The surface this antibody Fv covers is a patch of strands and loops, mixing aromatic and charged side chains, on a DUF3892 domain-containing protein from Pseudomonas. All structures and outcomes here are model predictions, not experimental results.

Target: MSFLIYRTKIDSASGNIVAVRTCAKGGNEWFWVETGFIVQLIKQGVVFNTFREIGKDNWKIGAQVEIYDEKFLRTVANGTEKDNLESLPSDKV

Starting Fv: VH: QVQLQQSGPRLVRPSQTLSLTCAISGDSNSETFYQLSWIRQSPSRGLEWLGRTLSHFPGIDDYAVSVKSRITVNPDTSRNQFTLQLNSVTPEDTALYYCARSLRNPDTDGNPFDYWGQGTLVTVSS VL: QSALTQPASVSGSPGQSITISCTGTSSDVERYNFISWYQQHPDKAPKVLLYENTKRASGVSSRFSGSKSGNTASLTISGLQAEDQADYHCSSHSFGGYVVFGGGTKLTVL

Numbering is sequential along each chain. Every mutant is built on, and compared with, the best design so far, the incumbent.

## Heavy-chain L103Q, light-chain F95Y

Heavy-chain L103 rests against target D57, and light-chain F95 against target E29. What if L103Q and F95Y make both more polar? Predicted binding is weaker. No reliable pose emerges, and this pair alone cannot show which mutation is responsible.

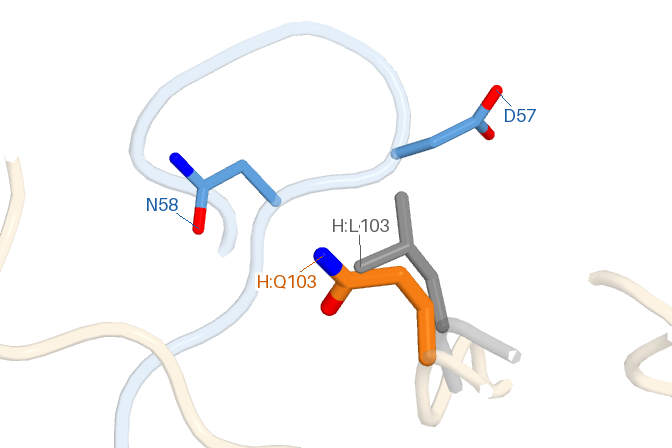
Heavy-chain L103Q beside target D57 and N58, with the old side chain gray, the new one orange and target residues blue. Here and below, any dashes link polar atoms that lie close in one sampled model; only those that persist from model to model count as bonds in the text.

## Heavy-chain F33V and R104F

Heavy-chain F33 touches target F51 and I61 and pairs backbones with W59, while heavy-chain R104 hydrogen-bonds to the target backbone at A24, K25 and G27. How do F33V and R104F fare together? They score about level with the incumbent. Valine keeps the old contacts and adds target K60; phenylalanine trades hydrogen bonds for packing against target L4, G26 and F51. Gains and losses may cancel.

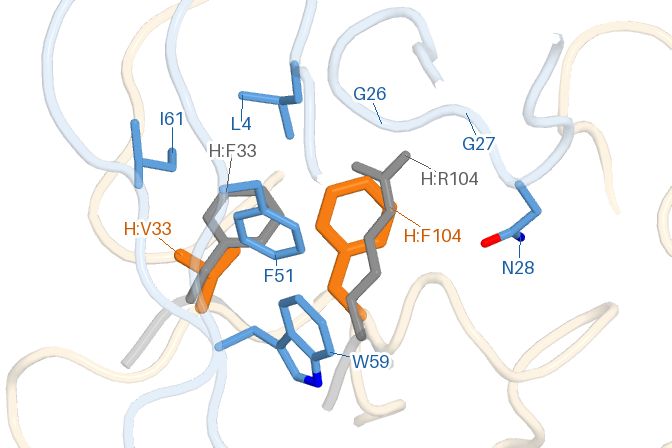
Heavy-chain F33V and R104F among target L4, G26, F51, W59 and I61.

## Light-chain F95W

Does F95W, enlarging the light-chain ring beside target E29, matter? Predicted binding is essentially unchanged. Tryptophan meets the same glutamate and finds no further partner.

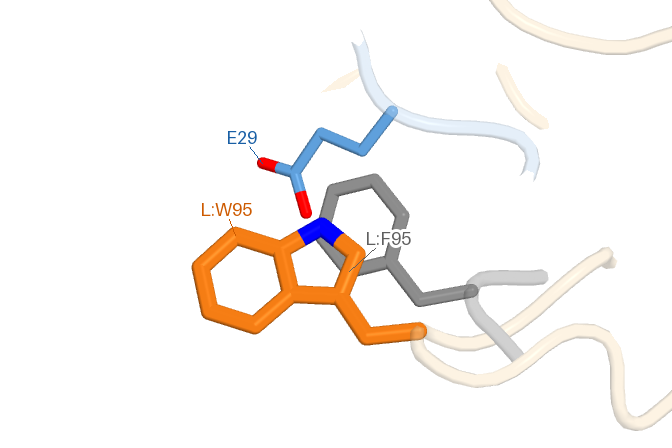
Light-chain F95W beside target E29.

## Heavy-chain R52K

Heavy-chain R52 hydrogen-bonds to the backbone of target G26. What does R52K do? It is predicted to be harmless. Lysine, also a positive donor, keeps the bond and settles against that glycine.

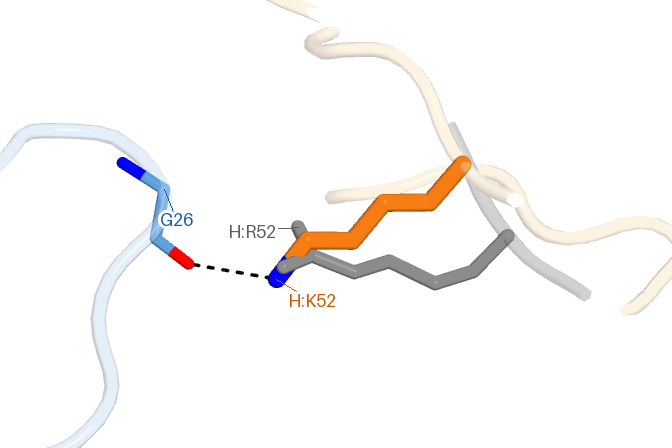
Heavy-chain R52K beside target G26.

## Heavy-chain N29S

Heavy-chain N29 only grazes target I54. What follows from shortening it with N29S? Predicted binding hardly moves. Serine makes no lasting contact. Heavy-chain E31 loses its salt bridge to target K60, perhaps offset by a new hydrogen bond from heavy-chain T32 to target N58.

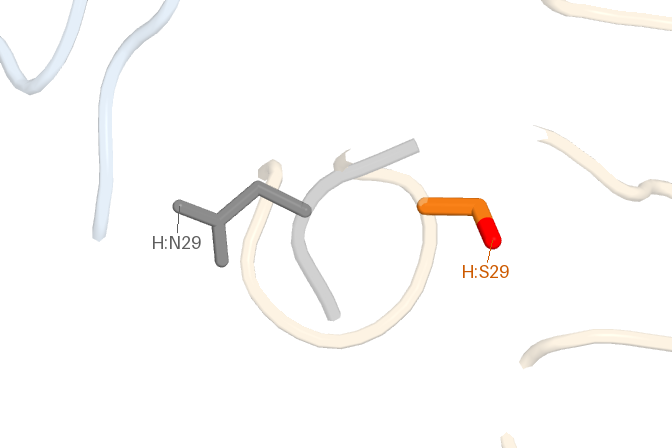
Heavy-chain N29S, with the old binder overlaid on the new pose.

## Heavy-chain E31D

What about E31D, which shortens the heavy-chain acid paired with target K60? The mutant scores alongside the incumbent. The salt bridge survives, suggesting that either length will serve.

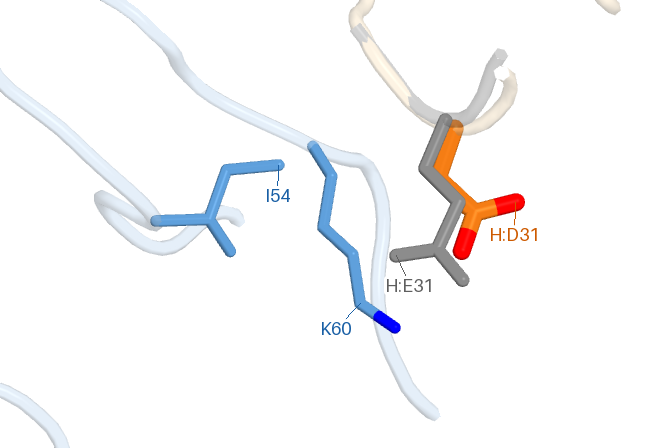
Heavy-chain E31D near target I54 and K60.

## Light-chain F95Y

Light-chain F95 still lies against target E29. How does F95Y fare alone? It is predicted to be harmless, although tyrosine holds no steady contact. That points to heavy-chain L103Q, alone or in combination, as the earlier liability.

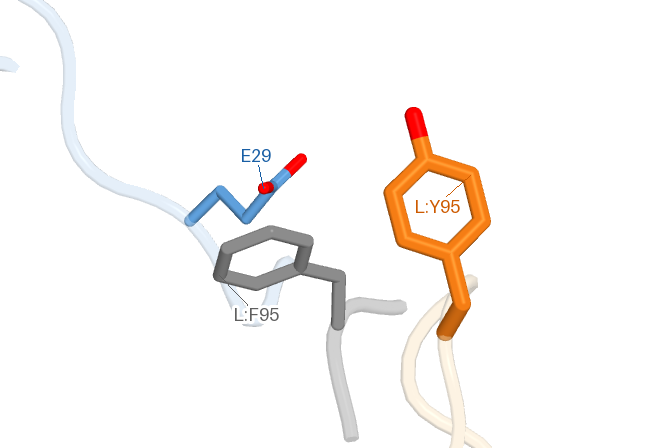
Light-chain F95Y near target E29, with the old binder overlaid on the new pose.

## Heavy-chain F33V

And F33V alone, removing the heavy-chain ring that touches target F51 and I61? It is predicted to improve binding and becomes the incumbent. Valine keeps those contacts and the backbone bond, and also packs against target W59 and K60. A compact, strand-favoring side chain may let the chains sit closer.

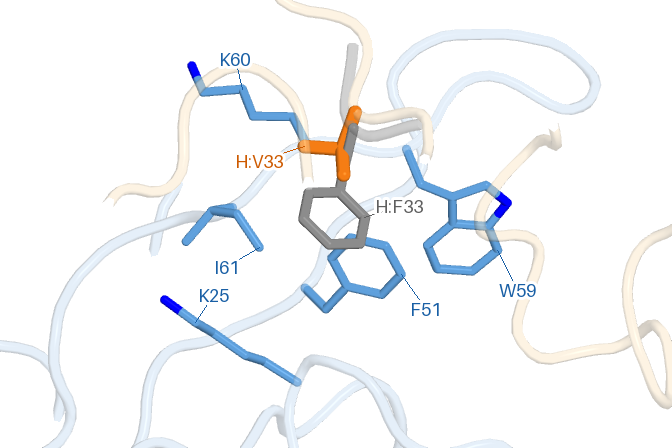
Heavy-chain F33V among target F51, W59, K60 and I61.

## Light-chain Y32G

Light-chain Y32 lies against target E29 and hydrogen-bonds to it. What does Y32G bring? Predicted binding is far weaker, with no dependable pose. Glycine offers no side chain for either interaction and may also loosen the loop.

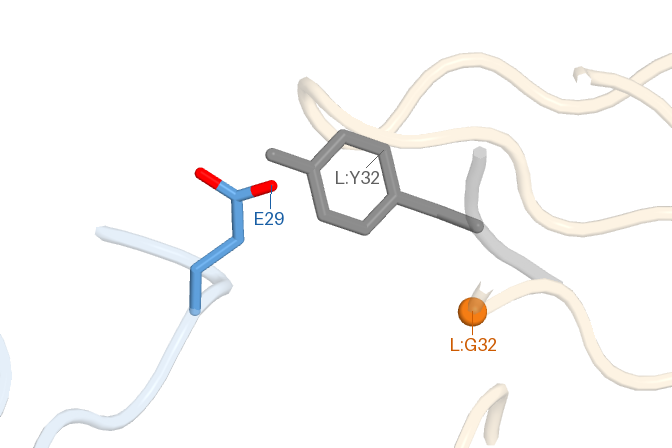
Light-chain Y32G beside target E29.

## Heavy-chain E31Y and N105L

Heavy-chain E31 forms a salt bridge with target K60, and heavy-chain N105 a hydrogen bond with target D57. What if E31Y and N105L make both more hydrophobic? The mutant scores far below the incumbent and cannot be placed reliably. Losing the charge pair may contribute, but neither mutation is isolated.

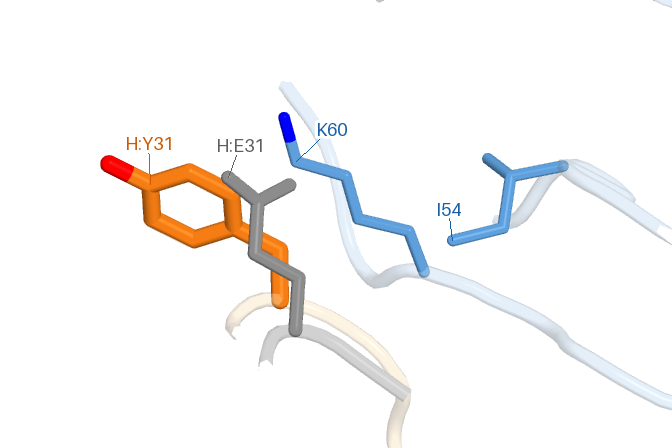
Heavy-chain E31Y near target I54 and K60.

## Heavy-chain N105I

What if only the heavy-chain asparagine bonded to target D57 changes, through N105I? This is predicted to strengthen binding and is carried forward. Isoleucine packs against that aspartate, while heavy-chain D107 gains a salt bridge to target R21 and packing against Y6 and W30. Branching near the backbone may shape the loop to favor these contacts.

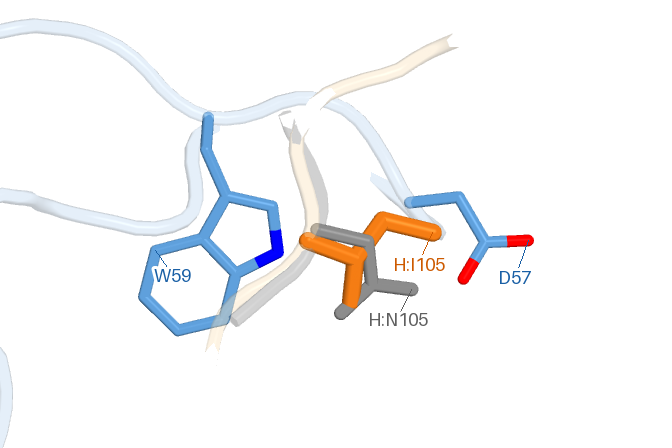
Heavy-chain N105I beside target D57 and W59.

## Heavy-chain D107E

Heavy-chain D107 now engages target Y6, R21 and W30. Does lengthening it with D107E matter? The mutation is predicted to impair binding. Glutamate makes the same contacts, so they do not explain the loss; its extra flexibility might carry a cost.

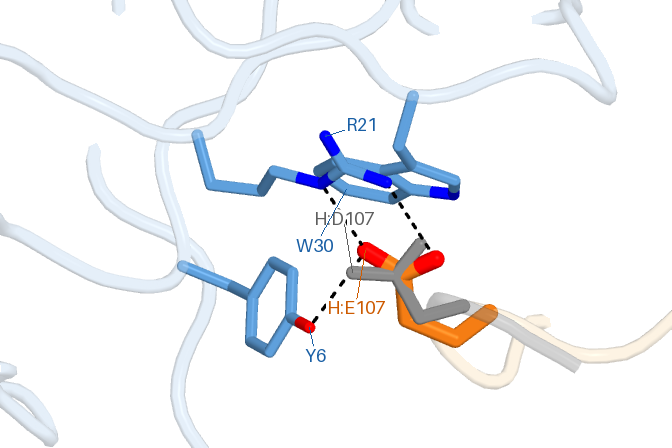
Heavy-chain D107E among target Y6, R21 and W30.

## Heavy-chain R104F

Heavy-chain R104 touches target F51 and bonds to the backbone of A24, K25 and G27. What does R104F do by itself? Predicted binding stays about the same. The ring lies against target G26, G27 and F51, apparently compensating for the lost hydrogen bonds.

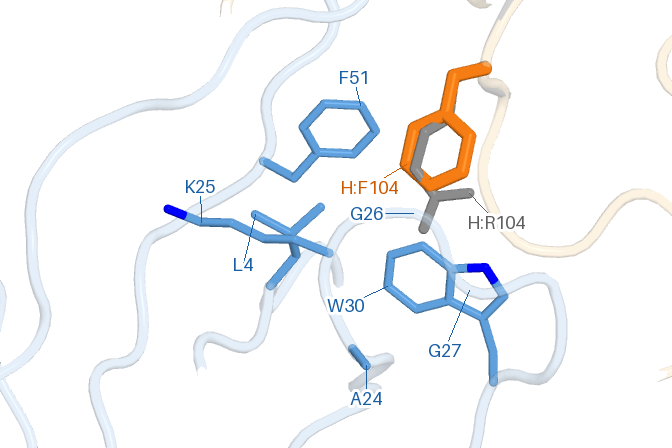
Heavy-chain R104F among target A24, K25, G26, G27 and F51.

## Heavy-chain H56Y

Heavy-chain H56 just brushes target I61. How does the larger ring of H56Y fare? It is predicted to be neutral. Tyrosine's contact is equally faint, probably because this position lies at the rim.

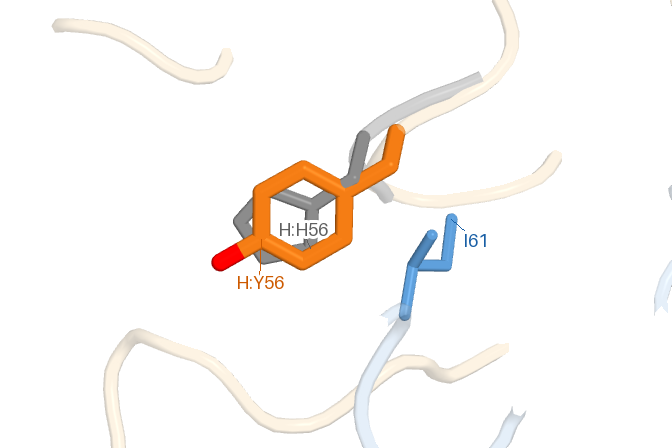
Heavy-chain H56Y near target I61.

## Heavy-chain R104L and P106V

Heavy-chain R104 holds the target backbone around K25, and heavy-chain P106 nestles among target Y6, W30, F51 and W59. What comes of R104L with P106V? The pair is predicted to be very harmful, leaving no trustworthy pose. Since phenylalanine can replace the arginine, suspicion falls on losing proline's rigid ring, though leucine may also fit poorly.

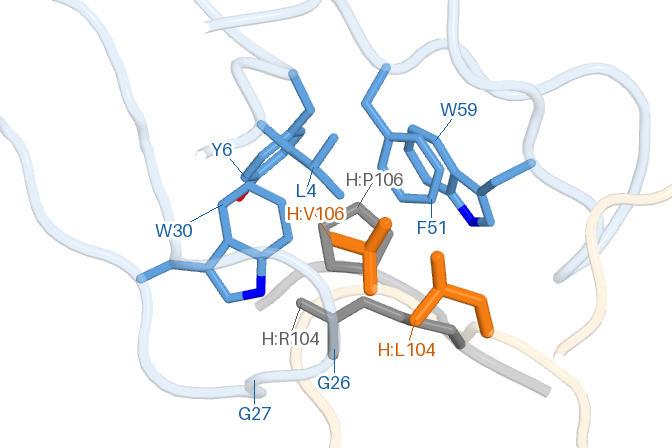
Heavy-chain R104L and P106V among target Y6, G26, W30, F51 and W59.

## Heavy-chain Q35F and T108R

Neither Q35 nor T108 of the heavy chain touches the target consistently. What happens with Q35F and T108R? The mutant scores above the incumbent and replaces it. Phenylalanine meets target G26, where the lack of a side chain leaves room for a ring, and arginine forms a salt bridge with target D57. Either or both could supply the gain.

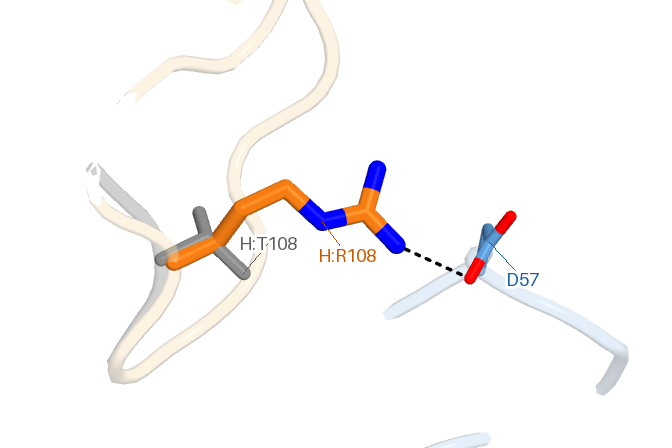
Heavy-chain T108R beside target D57.

## Heavy-chain D107L

Heavy-chain D107 pairs with target R21, hydrogen-bonds to Y6 and touches W30. How does this partly aromatic site receive D107L? Predicted binding is much weaker. Leucine keeps only packing against target Y6, suggesting that the acid's polar interactions matter here.

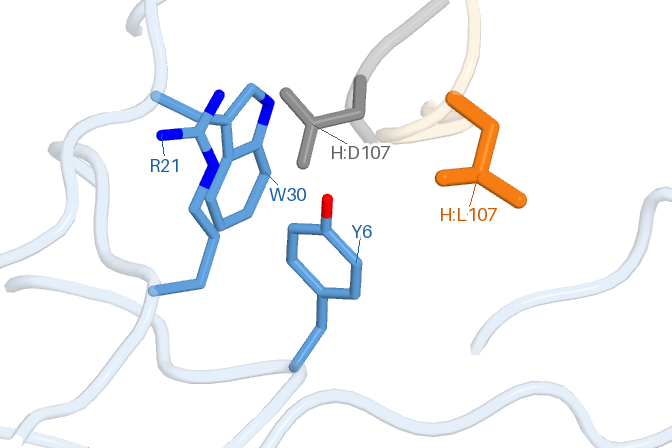
Heavy-chain D107L among target Y6, R21 and W30.

## Heavy-chain I105N

Heavy-chain I105 now rests against target D57 and W59. What if I105N restores asparagine? The reversal is predicted to weaken binding greatly. Asparagine touches only target W59, and heavy-chain D107 loses its salt bridge to target R21, supporting the idea that isoleucine positions the loop.

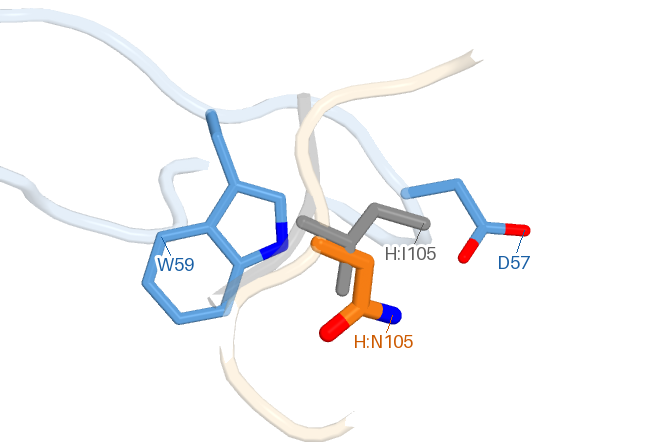
Heavy-chain I105N beside target D57 and W59.

## What the target wants

The best design carries heavy-chain F33V, Q35F, N105I and T108R. It scores far above the start, with a confidently modelled interface.

Final Fv: VH: QVQLQQSGPRLVRPSQTLSLTCAISGDSNSETVYFLSWIRQSPSRGLEWLGRTLSHFPGIDDYAVSVKSRITVNPDTSRNQFTLQLNSVTPEDTALYYCARSLRIPDRDGNPFDYWGQGTLVTVSS VL: QSALTQPASVSGSPGQSITISCTGTSSDVERYNFISWYQQHPDKAPKVLLYENTKRASGVSSRFSGSKSGNTASLTISGLQAEDQADYHCSSHSFGGYVVFGGGTKLTVL

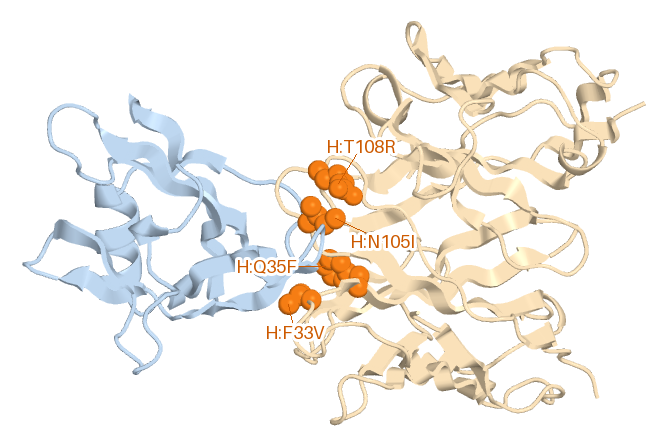
The final complex, with the target pale blue, the binder pale orange and side chains that differ from the start as orange spheres.

The predictions favor an interface centered on the third heavy-chain binding loop: isoleucine at 105, probably proline at 106 against the target's aromatic cluster, and aspartate at 107 facing target Y6 and R21. They also favor compact valine at heavy-chain 33 and, taken together, phenylalanine at 35 and arginine at 108. Light-chain Y32 is worth keeping, as, less certainly, are heavy-chain L103 and an acid at heavy-chain 31.

There is latitude for arginine or phenylalanine at heavy-chain 104, different aromatics at light-chain 95, and modest swaps at heavy-chain 29, 52 and 56. The predictions argue against lengthening the acid at heavy-chain 107 or making it hydrophobic, returning heavy-chain 105 to asparagine, and stripping light-chain 32 to glycine.